Side-chain substitutions in a minibinder against a YbaB/EbfC family protein

An exposed strand edge beside a helix poses a double chemical problem: a binder must satisfy backbone hydrogen-bonding groups while covering the neighbouring hydrophobic side chains. The site here belongs to a YbaB/EbfC family DNA-binding protein from Nocardiaceae. All structures and outcomes below are computational predictions for the interface, not measurements.

Target sequence: MTDETTSEPMIAQAATRDDSVRVRASESGLPVSIHIGSAELRYGGAELAATVLDLCRRATERARAERRTLLEQSGMSRDVLDMLGLPSASDVADAENELMDTEQPPSSWMTPL

Starting minibinder, 81 residues: SSRRELRREARRRLDQTNIVFEDGSNIDAALDVLIAALAPPGADIDEMLREGRRQRPRTLEEAIEVAIDVRAAALEREEAQ

Folding the sequences together gives this model.
């Protein structure tokens, strides 16, 4: 009970669809563990670094959303949570869906990589 | 922070991060992953990757040292701003 509020960061995971790259990261953005499959290492590193960074960002946002949920359950007001800059679970889901939709014809020009 | 302190912190972060490469034979790929794992928030990752590749590490141990140096340099640039 006492360790979730003192110094323990929230940690969450994100992974590629085939689980070939997995990242666990804290709410502060620091990776805790990264696992890279052999196939990813055979084909080269240029796209792999981008994948690792994307997964780190996604795991971090998921951890931050978990922090928000925990604080909401403890009674913290929405105004304070917004001031802390914490995303909701729906904010994270929306952001992840937007990345999956970067291939949309109307946004292909307007969605810089 | 001194360069020595920044390097010590980066080494501690890598020691605390369980990074598992199933195949370590592609040192360039491993280097890029190590740099990505250590990237500070808001860092210019493309510059960090270029800096790392210029060192041309030949072993995983060398790649770890390069990633540590690249992170320390990136943090020094942010502190100077």
């Amino acid at each position: 009970m006492t360790d979730e509020t003192t110094s323990e960061p929230m940690i969450a995971q994100a992974a590629t669809r085939d689980d070939s790259v997995r990242v666990r990261a804290s709410e502060s953005g620091l990776p805790v563990s990264i696992h890279i499959g052999s196939a990813e290492l055979r084909y080269g590193g240029a796209e792999l670094a981008a994948t690792v960074l994307d997964l780190c960002r996604r795991a971090t946002e998921r951890a931050r959303a978990e922090r928000r949920t925990l604080l909401e359950q403890s009674g913290m007001s929405r105004d304070v949570l917004d001031m802390l800059g914490l995303p909701s679970a729906s904010d994270v889901a929306d952001a992840e869906n937007e990345l999956m939709d970067t291939e949309q014809p109307p946004s292909s020009w307007m969605t810089p990589l | 922070s001194s360069r020595r302190e920044l390097r010590r912190e980066a080494r501690r972060r890598l020691d605390q991060t369980n990074i598992v490469f199933e195949d370590g034979s592609n040192i360039d790929a491993a280097l890029d992953v190590l740099i990505a794992a250590l990237a500070p928030p808001g860092a210019d990752i493309d510059e960090m990757l270029r800096e790392g590749r210029r060192q041309r590490p030949r072993t995983l141990e060398e790649a770890i040292e390069v990633a540590i140096d690249v992170r320390a340099a990136a943090l020094e640039r942010e502190e100077a701003q």

Each mutant is made from and compared with the current lead, initially the starting design.

The first mutant changes aspartate 23 to leucine, in a binder loop that touches target Ser38. Predicted binding is greatly reduced. No reliable bound arrangement emerges, and leucine may be too greasy for this polar spot.

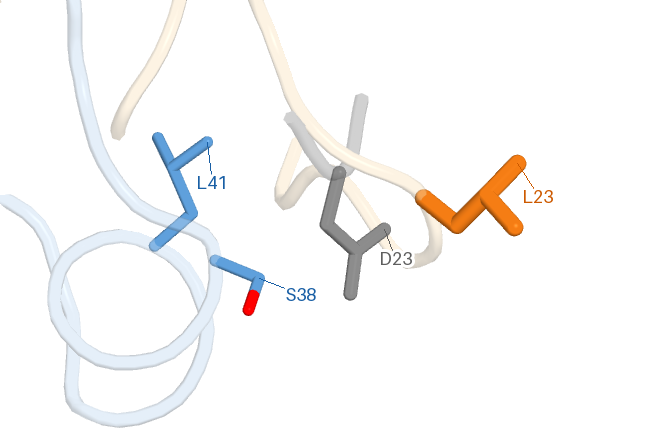
Aspartate 23 (gray) to leucine (orange), overlaid on the earlier pose, with target Ser38 and Leu41 (blue). Here and below, any dashes link polar atoms that lie close in one sampled model; a bond that most other predictions lack is treated as absent in the text.

Changing aspartate 23 to serine alters the same contact with target Ser38. This is expected to hurt badly. The binder again lacks a dependable placement, suggesting that polarity is insufficient and that aspartate's charge or shape supports the loop.

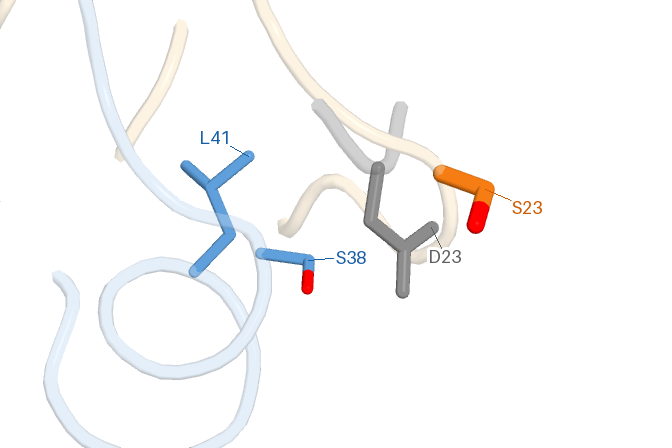
Aspartate 23 to serine, with target Ser38 and Leu41.

In the binder's first helix, glutamine 16 to valine replaces a residue that only grazes target Val32. The modelled interface deteriorates sharply. Docking becomes uncertain, which so slight a contact does not explain; valine's low helix propensity may contribute.

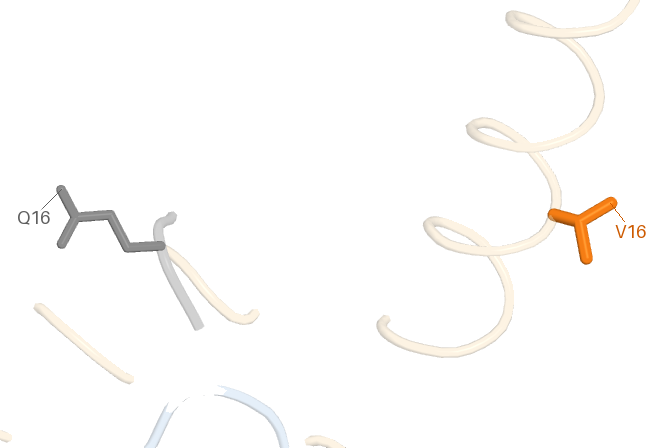
Glutamine 16 to valine, overlaid on the earlier pose.

The next mutant combines asparagine 18 to histidine, valine 20 to phenylalanine and glutamate 22 to serine. The original residues, in the binder's strand and following loop, pair with the backbone of target Val32, Ile34 and Ile36 and touch Ser33, His35, Gly37 and Ser38. The modelled interaction gets much weaker. No trustworthy complex results; bulkier side chains may disturb the pairing, but the individual effects are unresolved.

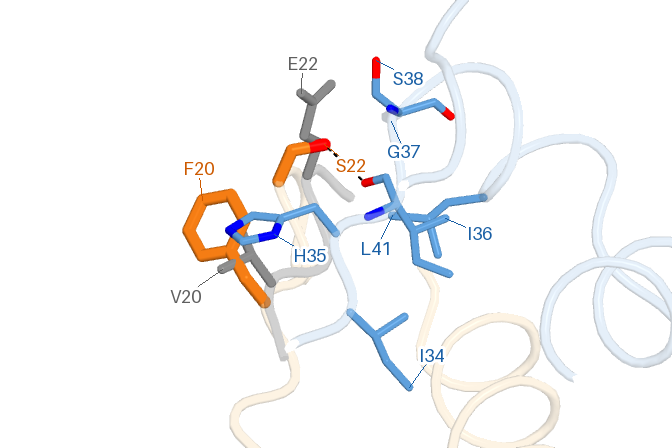
Glutamate 22 to serine and valine 20 to phenylalanine, with target Ile34 through Ser38 and Leu41.

Glutamate 22 to glutamine alters a loop residue that lies against target His35, Gly37 and Ser38 and hydrogen-bonds to the backbone of Ile36 and Ser38. The substitution is predicted to weaken binding. Its contacts cannot be assigned, but since glutamine is similar in size, the lost charge probably matters.

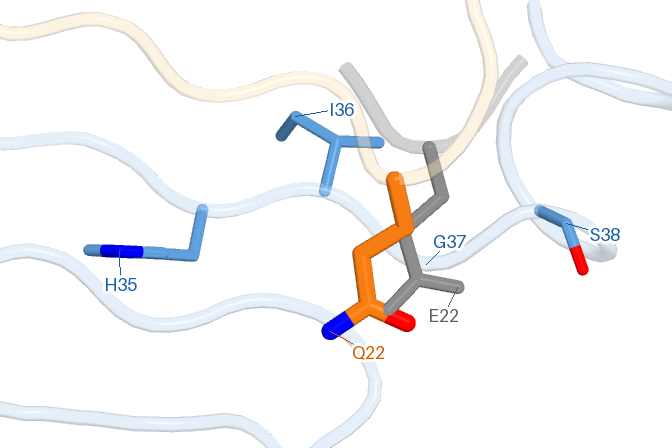
Glutamate 22 to glutamine, with target His35 through Ser38.

Threonine 17 to valine, isoleucine 19 to phenylalanine and alanine 36 to leucine come together. The binder's loop threonine hydrogen-bonds to the backbone of target Pro31 and, like the strand isoleucine, touches Ile34; the helical alanine meets target Ala49, Val52 and Leu53. Predicted binding is severely reduced. The binder's position is indeterminate, possibly because the larger residues at 19 and 36 crowd the interface.

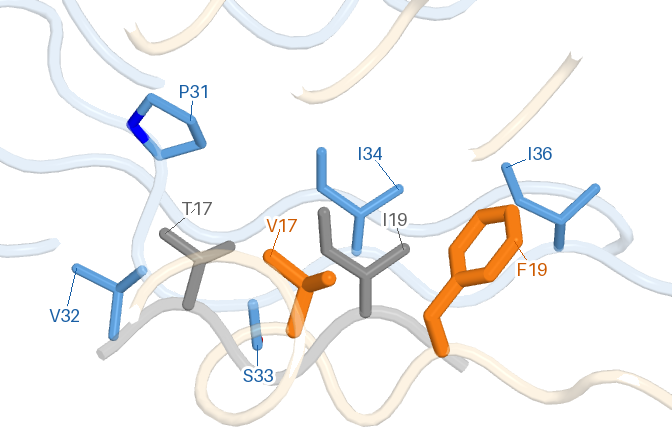
Threonine 17 to valine and isoleucine 19 to phenylalanine, overlaid on the earlier pose, with target Pro31 through Ile34 and Ile36.

Glutamate 22 to serine, now alone, shortens the residue lying along target His35, Gly37 and Ser38. The modelled interface deteriorates greatly. No credible placement remains, and the larger penalty than with glutamine suggests that reach matters alongside charge.

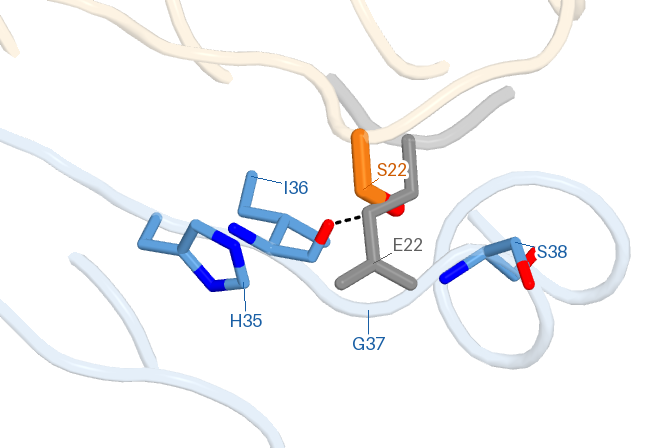
Glutamate 22 to serine, with target His35 through Ser38.

Glutamate 22 to lysine reverses the charge beside the same target residues. This is expected to hurt considerably. The geometry is unreliable, but the result fits a preference for an acid near target His35.

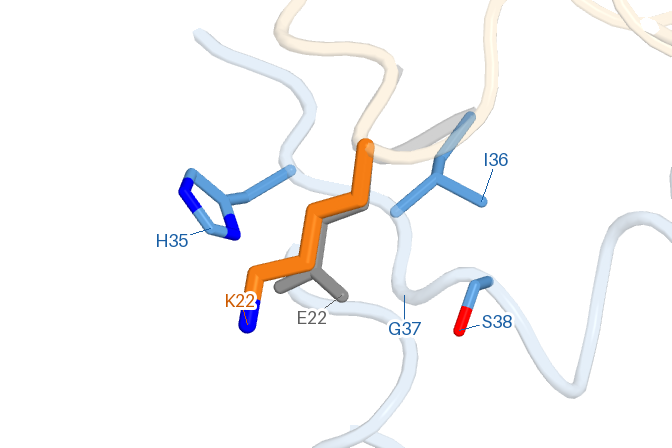
Glutamate 22 to lysine, with target His35 through Ser38.

Asparagine 18 to aspartate, valine 20 to glutamate and glutamate 22 to aspartate together alter the segment paired with target Val32, Ile34 and Ile36. The modelled interaction gets weaker. The complex is poorly defined; repulsion among neighbouring acids or shorter reach at position 22 could be responsible.

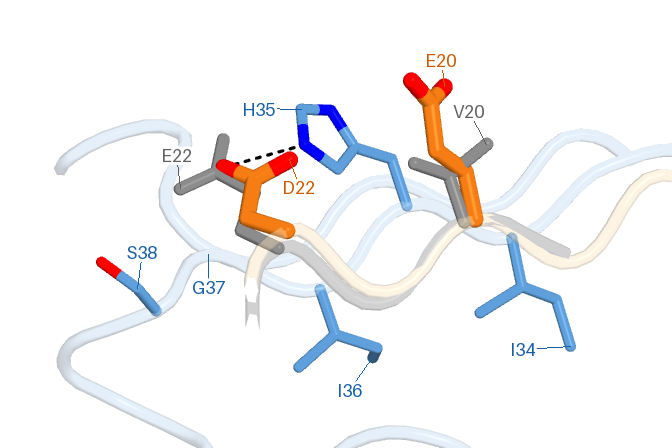
Glutamate 22 to aspartate and valine 20 to glutamate, with target Ile34 through Ser38.

Valine 20 to leucine enlarges a strand residue that pairs with target Ile34 and Ile36 and rests against His35. It is predicted to weaken binding markedly. No convincing docking survives, perhaps because leucine lacks the beta branching that favors a strand.

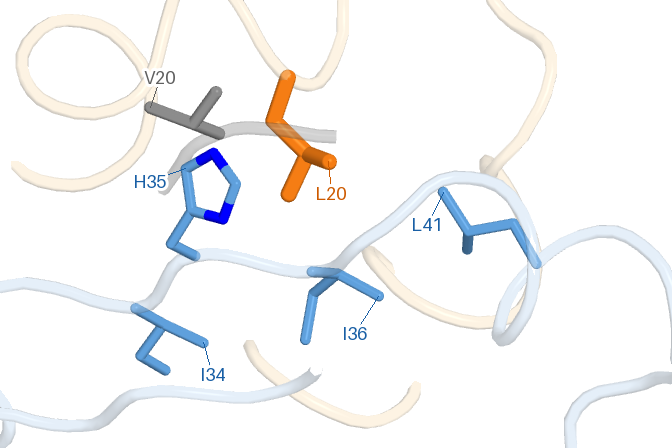
Valine 20 to leucine, overlaid on the earlier pose, with target Ile34 through Ile36 and Leu41.

Another mutant joins alanine 10 to valine, threonine 17 to isoleucine and glutamate 61 to alanine. Binder Thr17 touches target Pro31 and Ile34 and hydrogen-bonds to the Pro31 backbone, while the two helical positions make no lasting target contact. Predicted binding is greatly improved, and this becomes the current lead. Binder Ile17 keeps the packing but loses the hydrogen bond, and binder Arg13 now bonds to the Pro31 backbone. Isoleucine plausibly covers this hydrophobic patch better while arginine meets its polar need. Binder Val10 and Ala61 remain off the interface but could affect the fold, so no single substitution can be credited.

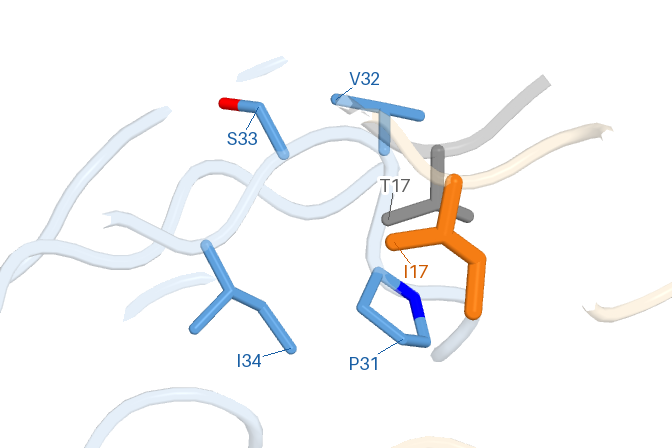
Threonine 17 to isoleucine, with target Pro31 through Ile34.

On this new background, phenylalanine 21 to leucine removes a ring on the binder's strand that covers target Ile36 and Leu41. The modelled interaction gets far weaker. The binder cannot be placed reliably, and leucine probably underfills the space.

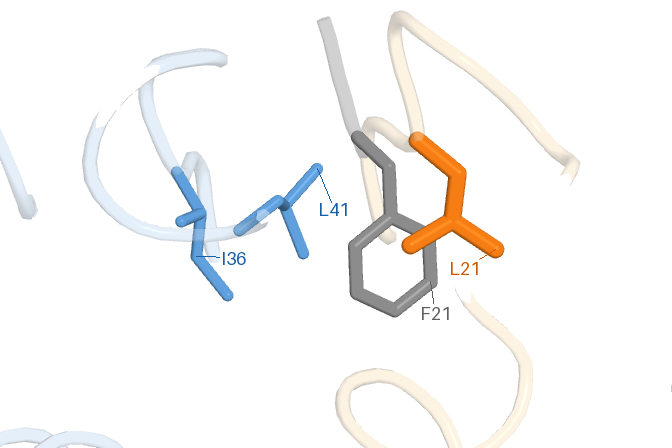
Phenylalanine 21 to leucine, with target Ile36 and Leu41.

Isoleucine 27 to proline changes a residue in the binder's second helix with no persistent target contact. This is expected to hurt substantially. Proline makes no such contact either, but it lacks an amide hydrogen and may distort a helix that supplies other interface residues.

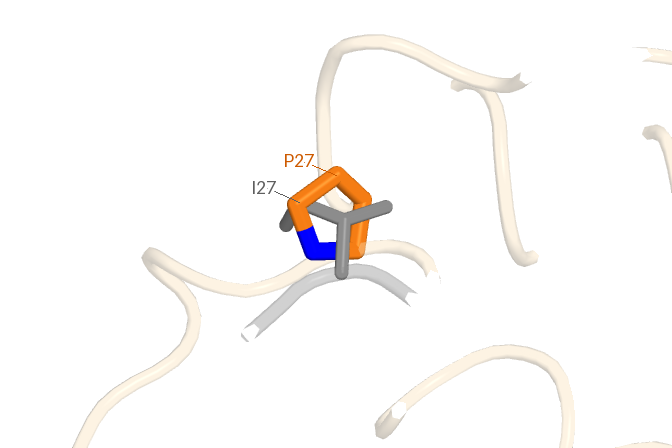
Isoleucine 27 to proline, with the earlier binder overlaid on the new pose.

Glutamate 9 to arginine, glycine 24 to leucine and alanine 30 to methionine alter the binder's first helix, a loop and its second helix, respectively. Of the original residues, only the alanine even brushes the target, at Leu41. The modelled interface deteriorates severely. New contacts cannot be established; one possibility is that the loop needs glycine's backbone freedom.

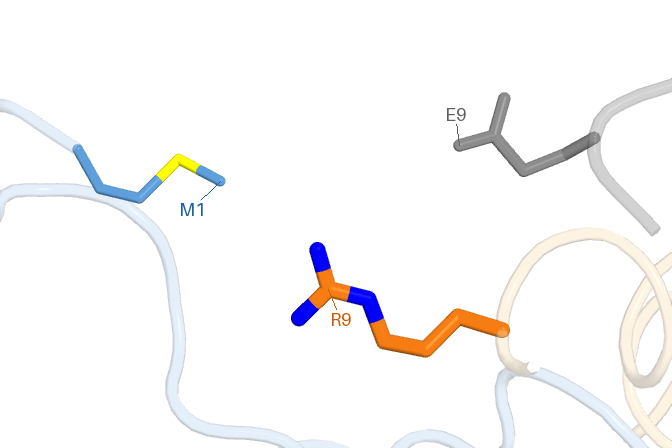
Glutamate 9 to arginine, overlaid on the earlier pose, with target Met1.

Valine 20 to glutamate and glutamate 22 to aspartate are next combined with aspartate 32 to serine. In the current lead, Val20 touches target His35, Glu22 hydrogen-bonds to that histidine and the target's Ser38 backbone, and helical Asp32 meets target Gly45. Predicted binding is sharply reduced. Strand pairing persists, both new acids hydrogen-bond to His35, and the serine bonds to the Gly45 backbone. However, position 22 loses target Ser38, binder Val33 loses target Val52, and binder Leu49 loses target Ala49. The added hydrogen bonds apparently cannot repay these losses.

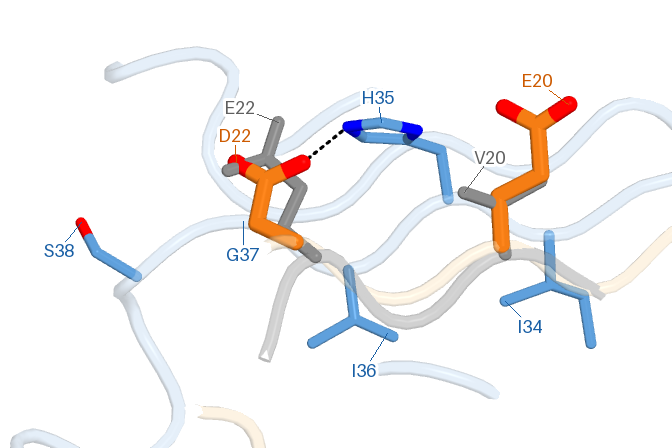
Glutamate 22 to aspartate and valine 20 to glutamate, with target Ile34 through Ser38.

Alanine 30 to methionine, by itself, lengthens the helical residue that skims target Leu41. The substitution is predicted to strengthen binding and is kept. Methionine also makes only marginal contact with Leu41, so contacts do not explain the gain. The earlier loss with this methionine therefore probably involves the accompanying substitutions at positions 9 and 24, separately or together.

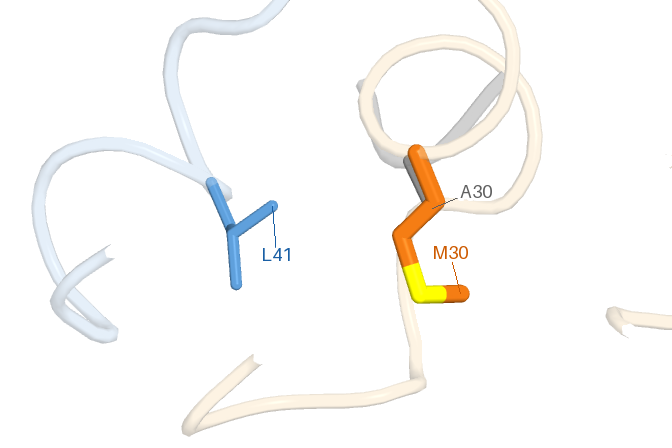
Alanine 30 to methionine, with target Leu41.

The best design overall carries alanine 10 to valine, threonine 17 to isoleucine, alanine 30 to methionine and glutamate 61 to alanine. Its interface is modelled with confidence, and predicted binding is greatly improved over the start.

Final sequence: SSRRELRREVRRRLDQINIVFEDGSNIDAMLDVLIAALAPPGADIDEMLREGRRQRPRTLAEAIEVAIDVRAAALEREEAQ

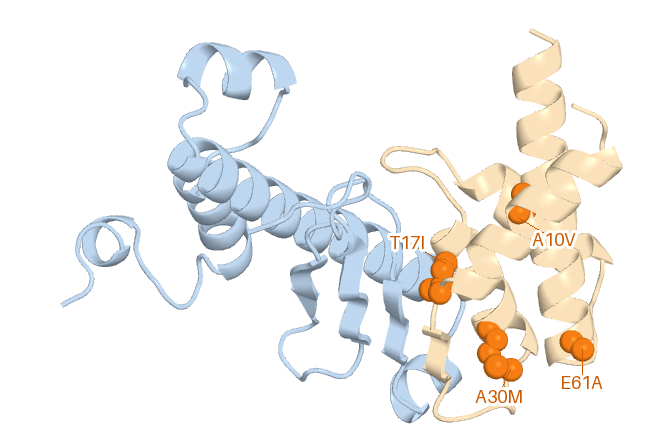
The final complex, with the target pale blue, the binder pale orange and side chains differing from the start as orange spheres.

The predictions favor a binder strand whose Asn18 and Val20, followed by Glu22, pair with the backbone of target Val32, Ile34 and Ile36. Hydrophobic side chains accompany that pairing: Ile17 and Ile19 over target Ile34, and aromatic Phe21 over target Ile36 and Leu41. The loop fares best with a long acid at 22 and aspartate at 23, near target His35 and Ser38, while binder Arg13 and Asn26 hydrogen-bond to the target backbone. Compact, nonpolar Val33 and Ala36, assisted by binder Ile45 and Leu49, cover the target helix, and methionine is preferred to alanine at 30. The models disfavor neutralizing the loop acids, placing leucine at 20 or 21, introducing valine at 16 or proline at 27, and gaining hydrogen bonds at the expense of hydrophobic packing.